Scientist: The target is glycine cleavage system protein H from Bacteroidota, possibly just one domain of it: MYYTAENEWIEYNGHNAFVGICKIKLSGTNGIQNVTFCDVLSSLEQGAVIAIFHYSRSSVEVYMPVDGKIVEVNKKLLDNPSLIARSDLESTWIVKISPNAPYKREGLLQLHQYKALKKKSQGTIHG

The starting binder is this nanobody: QVQLVETGGGLVQPGGSLRLSCTASGFTFNQYFMTWYRQAPGKQRELVAVIALSNSNTNYTDSVRGRFTISRDNTKNMVYLQMNSLKPEDTAVYYCNVFSRNSWGQGTQVTVSS

Modelled complex:
């Protein structure tokens, strides 16, 4: 599993990958109201918005972790957006993508790199 | 740089209709979600509608559901808000926006009064 600096996770599965968000991405949010997904079959570049979670006074944007095509959106989240706020957030995927070209790992972090980055941003480790 | 220009506002009676337009430039339009916000006098700016990359995926705040329709034309870099069954509480300056860009246009005034 790989991570972005914007708190997405990506897990490759054969020719496809699952994309979700890390728990920290929802920090300071309360009371999910709705979700808007990108269109299935869209070809999107790394950094494009793929979903928006709407809260009463805020929103959380989810970004495409690598170039690719959207193959599927998680319909369970359309029916029950509160599932994204569960304690098992990393296991709840948002979209399935078909990544372009293998080895496009620019901007992806392994878990230890991701944890180190987030500790630095919070100023909790020798900042 | 991102530029957003809203047009189509005006004075209308309750029950009337208006169509707002937004011309967008300075970014790859078809790669971004677009939104309409509104701000009434003395109030905070509030989300009205959001549209993903096509006209198939839209969402609305509850107070406009069934009355307002957001749409886009990716060939013209345009976003629209069709506003039907207008009410006095819809009176506000309306802004289009692109998520994550913190760029705002001047907005367009909508006034609903008899």
């Amino acid at each position: 599993m790989y991570y972005t600096a914007e708190n997405e996770w990506i897990e490759y599965n054969g020719h496809n990958a699952f994309v979700g968000i890390c728990k920290i991405k929802l920090s300071g949010t309360n009371g999910i109201q709705n979700v808007t997904f990108c269109d299935v079959l869209s070809s999107l570049e790394q950094g494009a918005v793929i979903a928006i979670f709407h809260y009463s006074r805020s929103s959380v944007e989810v970004y495409m972790p690598v170039d690719g095509k959207i193959v599927e959106v998680n319909k369970k989240l359309l029916d029950n957006p509160s599932l994204i706020a569960r304690s098992d957030l990393e296991s709840t995927w948002i979209v399935k993508i078909s990544p372009n070209a293998p080895y496009k790992r620019e901007g992806l972090l392994q878990l230890h790199q991701y944890k180190a980055l987030k500790k630095k941003s919070q100023g909790t480790i020798h900042g | 740089q991102v530029q957003l220009v809203e047009t189509g506002g005006g004075l209308v009676q309750p029950g009337g209709s208006l169509r707002l337009s937004c011309t967008a430039s300075g970014f790859t339009f078809n790669q971004y979600f677009m939104t309409w916000y509104r701000q009434a006098p003395g109030k905070q700016r509030e989300l009205v509608a959001v549209i993903a990359l096509s006209n198939s995926n839209t969402n609305y705040t509850d107070s406009v559901r069934g009355r307002f329709t957001i749409s886009r034309d990716n060939t013209k870099n345009m976003v629209y808000l069709q506003m039907n069954s207008l009410k006095p509480e819809d009176t506000a300056v309306y802004y289009c926006n692109v998520f994550s860009r913190n760029s705002w246009g001047q907005g367009t005034q909508v006034t609903v009064s008899s």

How does it sit?

Colleague: All the structures and changes in binding here come from computation, not measurement. Numbering runs sequentially along each chain. In CDR1, the binder's F33 lies against target T36, F37, C38 and V49 through I52, while Q31 touches L44 and hydrogen-bonds to the S43 backbone. In CDR2, binder L53, S54 and N57 hydrogen-bond to target D39, V50 meets T36 and H54, and N59 reaches N34. In CDR3, binder F99 rests on target I52, S59 and E61. Each variant is compared with the template, the best design so far.

Scientist: Evaluate N59H in the binder: better, worse, or equivalent?

Colleague: A better binder, by prediction. N59 hydrogen-bonds to target N34, T36 and the V35 backbone. Histidine keeps only the N34 bond but lays its ring against target H54, which may outweigh the losses. Binder N57 also gains a bond to the target's F37 backbone. N59H enters the template.

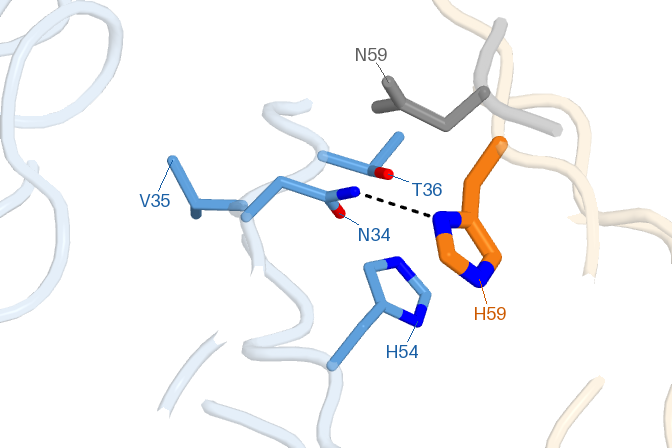
N59H beside target N34, V35, T36 and H54, with the old side chain gray, the new one orange and target residues blue. Only one of the repeated predictions is pictured each time, with dashes for its possible hydrogen bonds; a bond that most other predictions lack is treated as absent in the text.

Scientist: If L53N+S54R went in, would the complex be more or less stable?

Colleague: Far less stable, as modelled, with no reliable placement of the binder. In the template, L53 touches target C38 and L44, and both residues bond to D39. Losing a hydrophobic side chain or replacing the small serine could each be responsible.

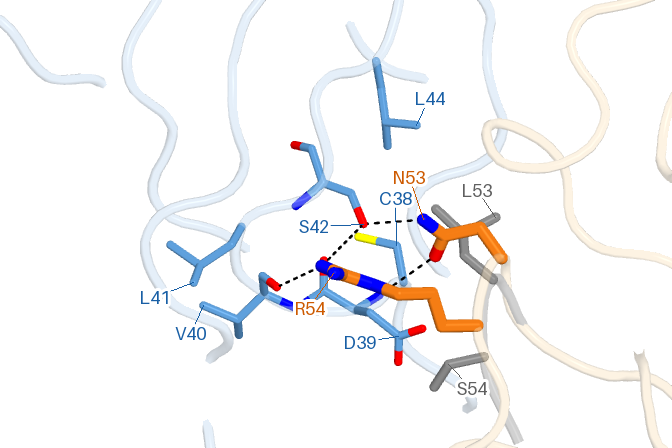
L53N+S54R near target C38, D39 and L44.

Scientist: Is the binder improved by N57D?

Colleague: It appears not; predicted binding falls sharply, and the pose becomes uncertain. N57 bonds to the target's F37 backbone. Aspartate has a similar shape, but lacks the amide's hydrogen-bond donor and brings negative charge near target D39, a plausible source of repulsion.

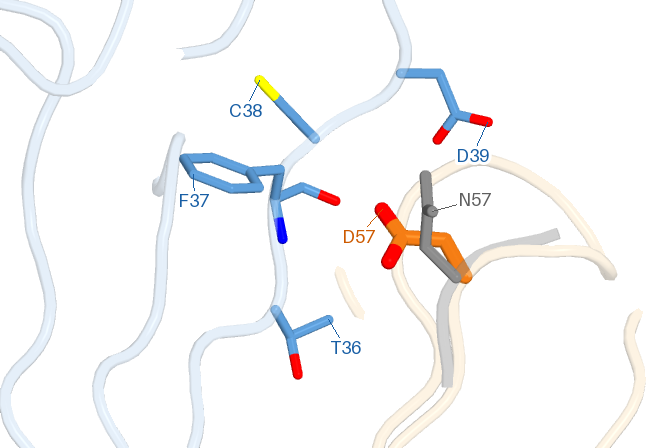
N57D, overlaid on the template's pose, near target F37 and D39.

Scientist: How does N57L+S100N rate?

Colleague: A much worse binder in the prediction, with no dependable pose. Leucine cannot make the hydrogen bond from N57 to target F37, and asparagine may disturb the one from S100 to target E61. Their effects can't be separated.

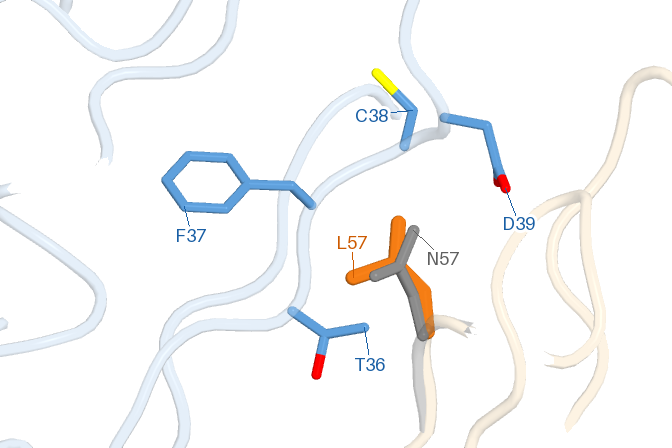
N57L, overlaid on the template's pose, near target F37 and D39.

Scientist: What would F99A+S100R do to the stability of the complex?

Colleague: Raise it greatly, according to the prediction. F99 gives up target I52 and E61, and the alanine touches V49. Where S100 bonds only to E61, arginine forms a salt bridge with target E6, hydrogen-bonds to the G47 backbone, lies against Y63 and holds E61 through its own backbone. The small neighbor may let arginine settle, though the credit belongs to the pair. Binder N57 loses its F37 bond but bonds to D39. Both mutations join the template.

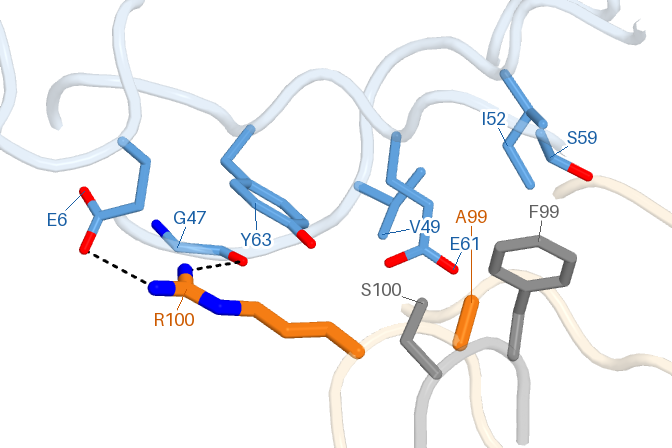
F99A+S100R among target E6, G47, V49, I52, E61 and Y63.

Scientist: Does F33N improve it?

Colleague: Apparently not; computed binding is far weaker, and the binder finds no convincing position. F33 covers a largely hydrophobic patch of target T36, F37, C38, V49, I50 and I52. A small polar amide probably fills it poorly.

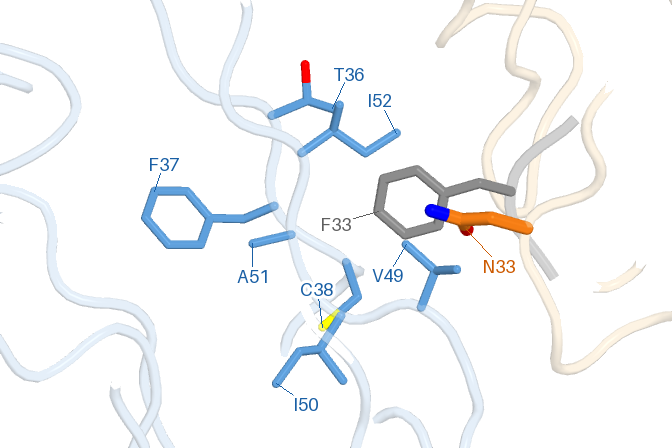
F33N facing target T36, C38, V49, I50 and I52.

Scientist: Evaluate S54R+H59R.

Colleague: Predicted to be a far worse binder. R54 keeps the backbone bond to target D39, but loses serine's side-chain bond and forms no salt bridge, despite the opposite charges. R59 trades target N34 and H54 for T36 and the V35 backbone. Further off, binder Q31 loses its bond to S43. The long side chains may shift the fit.

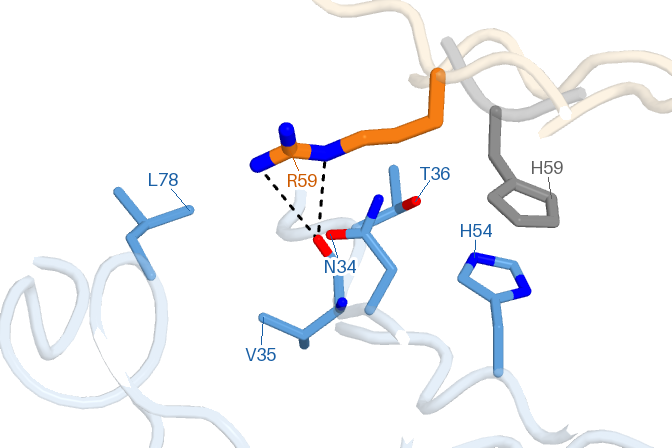
H59R near target N34, V35, T36 and H54.

Scientist: With F33I+S54G, is the complex more or less stable?

Colleague: Much less stable, the prediction says, and the pose is unresolved. Isoleucine is hydrophobic but lacks the broad ring that F33 spreads over the patch around target V49. Glycine removes the hydroxyl that bonds to target D39. Either could matter.

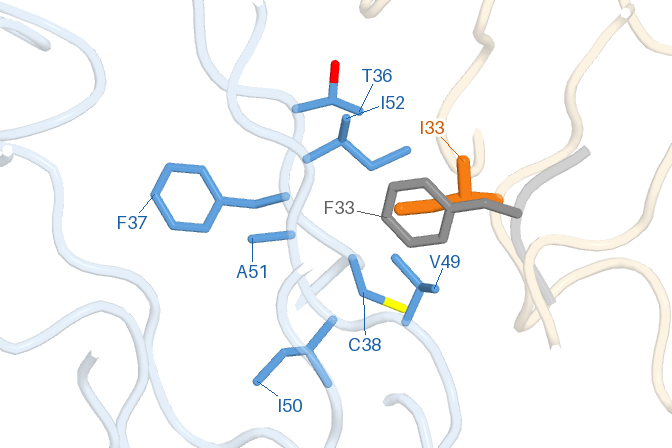
F33I facing target T36, C38, V49, I50 and I52.

Scientist: Is A52Y+N57K an improvement?

Colleague: It seems not; expected binding drops steeply, with no trustworthy pose. Binder A52 only grazes target T36 through D39, but the space may be too tight for tyrosine. Lysine could in principle pair with D39, yet it replaces an asparagine already bonded there.

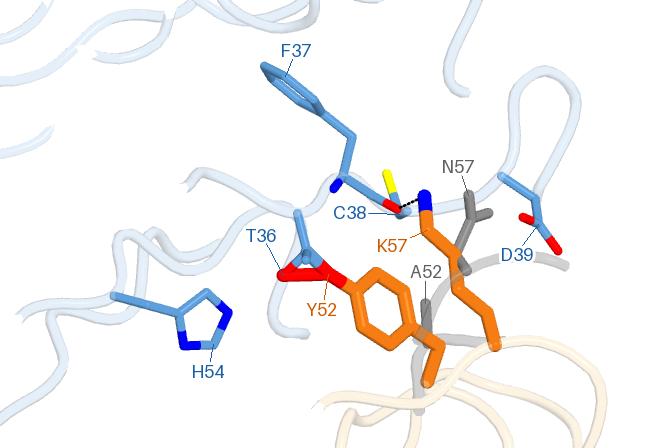
A52Y+N57K beside target T36, F37, C38 and D39.

Scientist: Better, worse or equivalent with Q31S+F33Y?

Colleague: Far worse, as computed, and the binder can't be placed with confidence. Serine may be too short to reach target S43 and L44 as Q31 does. Tyrosine keeps the ring but adds a hydroxyl that the hydrophobic patch may not accommodate.

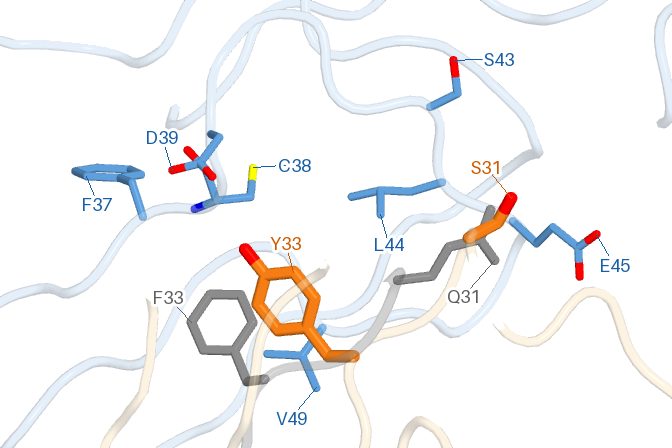
Q31S+F33Y near target C38, S43, L44 and V49.

Scientist: If Q31K+Y32R went in, how would stability change?

Colleague: The complex is predicted to be more stable. K31 keeps glutamine's contacts with target S43 and L44. R32 loses tyrosine's hydrogen bond to target E45 and finds no lasting partner, and binder F33 loses touch with F37. The contacts don't explain the gain, though added positive charge near E45 might help. The template takes both mutations.

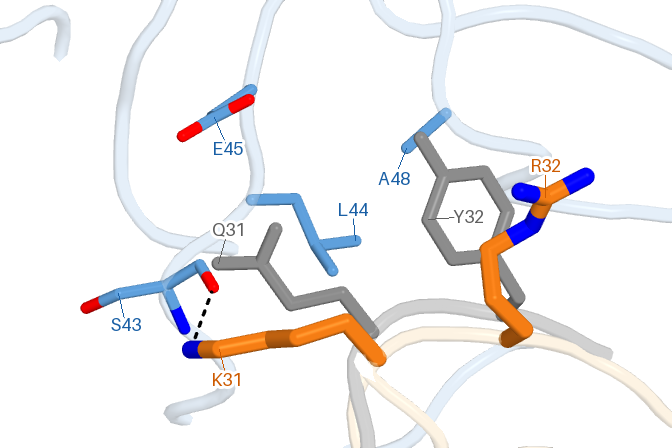
Q31K+Y32R near target S43, L44 and E45.

Scientist: Does F33V+R100I help?

Colleague: It appears not; modelled binding is much weaker, with no settled pose. Valine would cover less of the patch around target V49 than F33, and isoleucine cannot make the salt bridge from R100 to target E6.

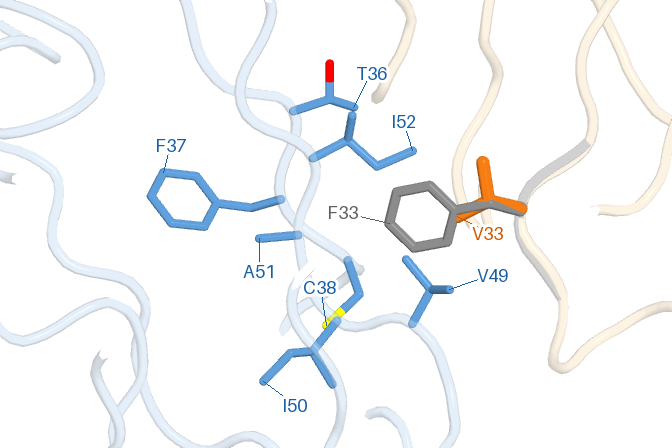
F33V, overlaid on the template's pose, facing target C38, V49, I50 and I52.

Scientist: Evaluate V50T+A52H.

Colleague: A much worse binder by prediction, and its position is uncertain. Threonine puts a hydroxyl where binder V50 offers a nonpolar contact to target H54. Histidine, like tyrosine earlier, may crowd position 52, but neither ring is tested alone.

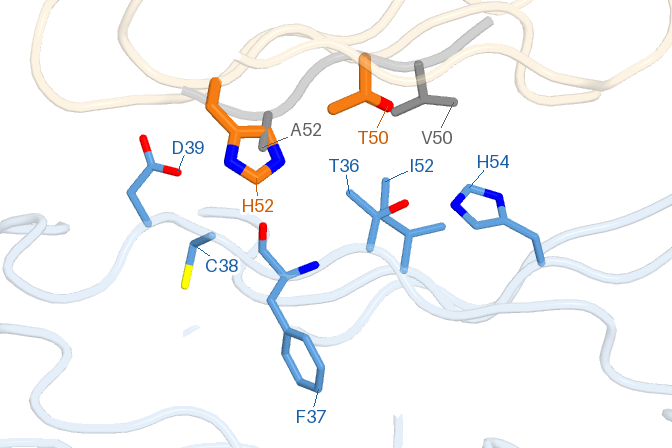
V50T+A52H near target T36, C38, D39 and H54.

Scientist: Would L53W+N57F make the complex more or less stable?

Colleague: Far less stable, as predicted. Tryptophan spreads over target C38, D39, L41 and L44, and phenylalanine meets F37. But both positions lose their hydrogen bonds to D39, and binder K31 comes off L44. The added hydrophobic contact apparently doesn't replace those interactions.

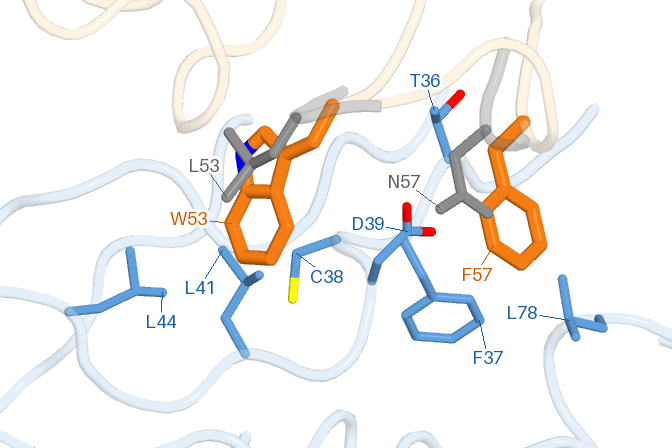
L53W+N57F among target F37, C38, D39, L41 and L44.

Scientist: Is the binder improved by A99Y?

Colleague: Apparently not; predicted binding worsens greatly. Tyrosine leaves target V49 to lie against I52 and hydrogen-bond to S59 and E61. Meanwhile, binder R100 loses its salt bridge with E6, F33 loses target I50, and V50 loses target H54. A ring here seems to disturb other contacts, consistent with the earlier gain when F99 became alanine.

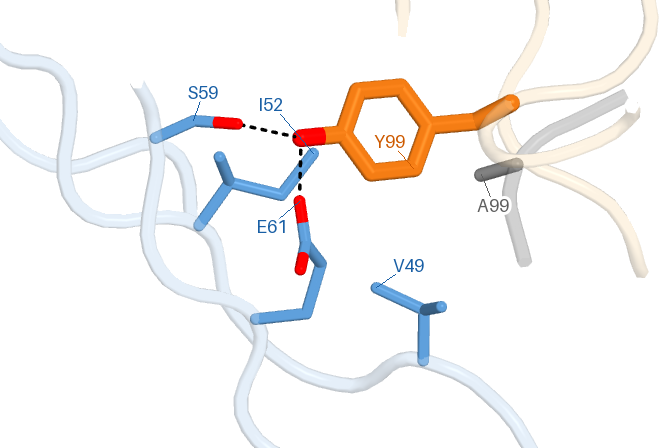
A99Y near target V49, I52, S59 and E61.

Scientist: What is the verdict on L53I+R100S?

Colleague: A far worse binder, as modelled, without a credible pose. Serine lacks the charge and reach that R100 brings to target E6. Isoleucine branches nearer the backbone than leucine, which might also upset position 53 against target C38 and D39.

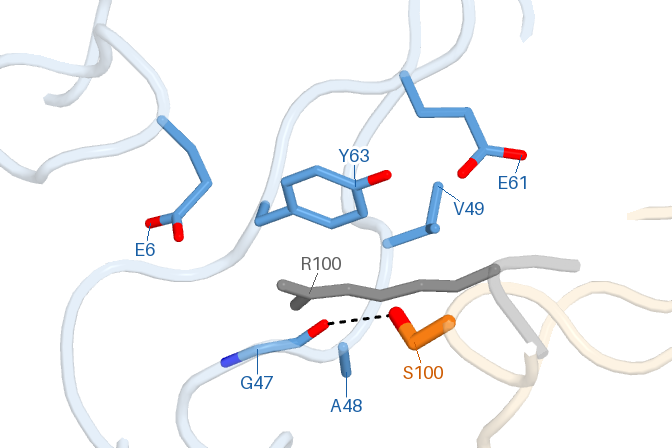
R100S near target E6, G47, E61 and Y63.

Scientist: If H59N+R100G went in, would stability rise or fall?

Colleague: It is expected to fall sharply. N59 regains its bonds to target V35 and T36 but leaves H54, undoing a favorable mutation. G100 keeps the backbone bond to target E61, while the contacts with E6, G47 and Y63 vanish. Both reversals probably contribute.

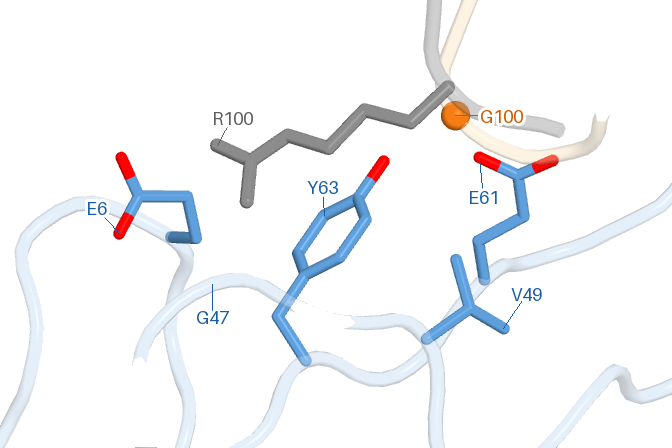
R100G near target E6, G47, E61 and Y63.

Scientist: Does V50T+R100L improve binding?

Colleague: It appears not; computed binding is far weaker, and the pose is unclear. Leucine might still touch target Y63, but it can form neither arginine's salt bridge nor its bond to G47. Threonine again alters the contact with target H54, so the blame can't be assigned.

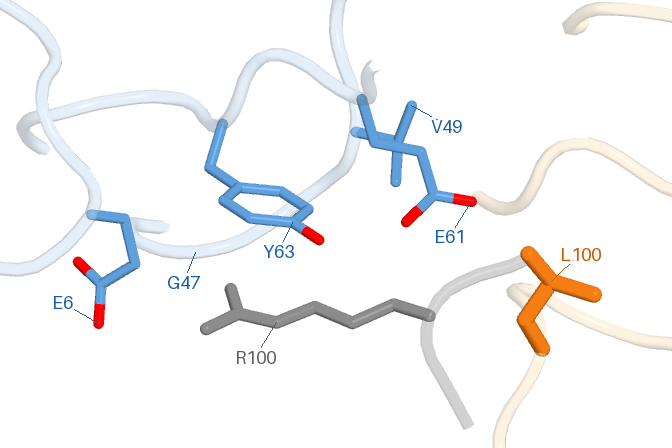
R100L, overlaid on the template's pose, near target E6, G47, E61 and Y63.

Scientist: Which design comes out best overall?

Colleague: The one carrying Q31K+Y32R+N59H+F99A+S100R, which has a confidently modelled interface and is predicted to bind far better than the start: QVQLVETGGGLVQPGGSLRLSCTASGFTFNKRFMTWYRQAPGKQRELVAVIALSNSNTHYTDSVRGRFTISRDNTKNMVYLQMNSLKPEDTAVYYCNVARRNSWGQGTQVTVSS

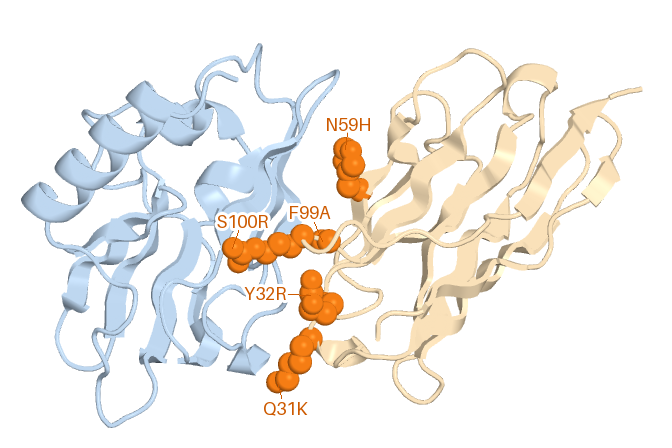
The final complex, with the target pale blue, the binder pale orange and side chains that differ from the start as orange spheres.

Scientist: So what does this target want from a binder?

Colleague: The predictions favor phenylalanine at binder position 33, over the hydrophobic patch around target V49, I50 and I52. They favor keeping L53, S54 and N57 hydrogen-bonded to target D39, with histidine at 59 against target N34 and H54. In CDR3, they favor a small residue at 99 beside an arginine at 100 that reaches target E6. Lysine at 31 with arginine at 32 also helps, for less clear reasons.

The clearest things to avoid are a small polar residue at 33, an acid at 57 and a bulky ring at 99. Enlarging A52, making V50 polar and removing R100 also look unfavorable, though that evidence comes from paired mutations. Extra contact is predicted to be a poor trade when it costs the bonds to target D39 or E6.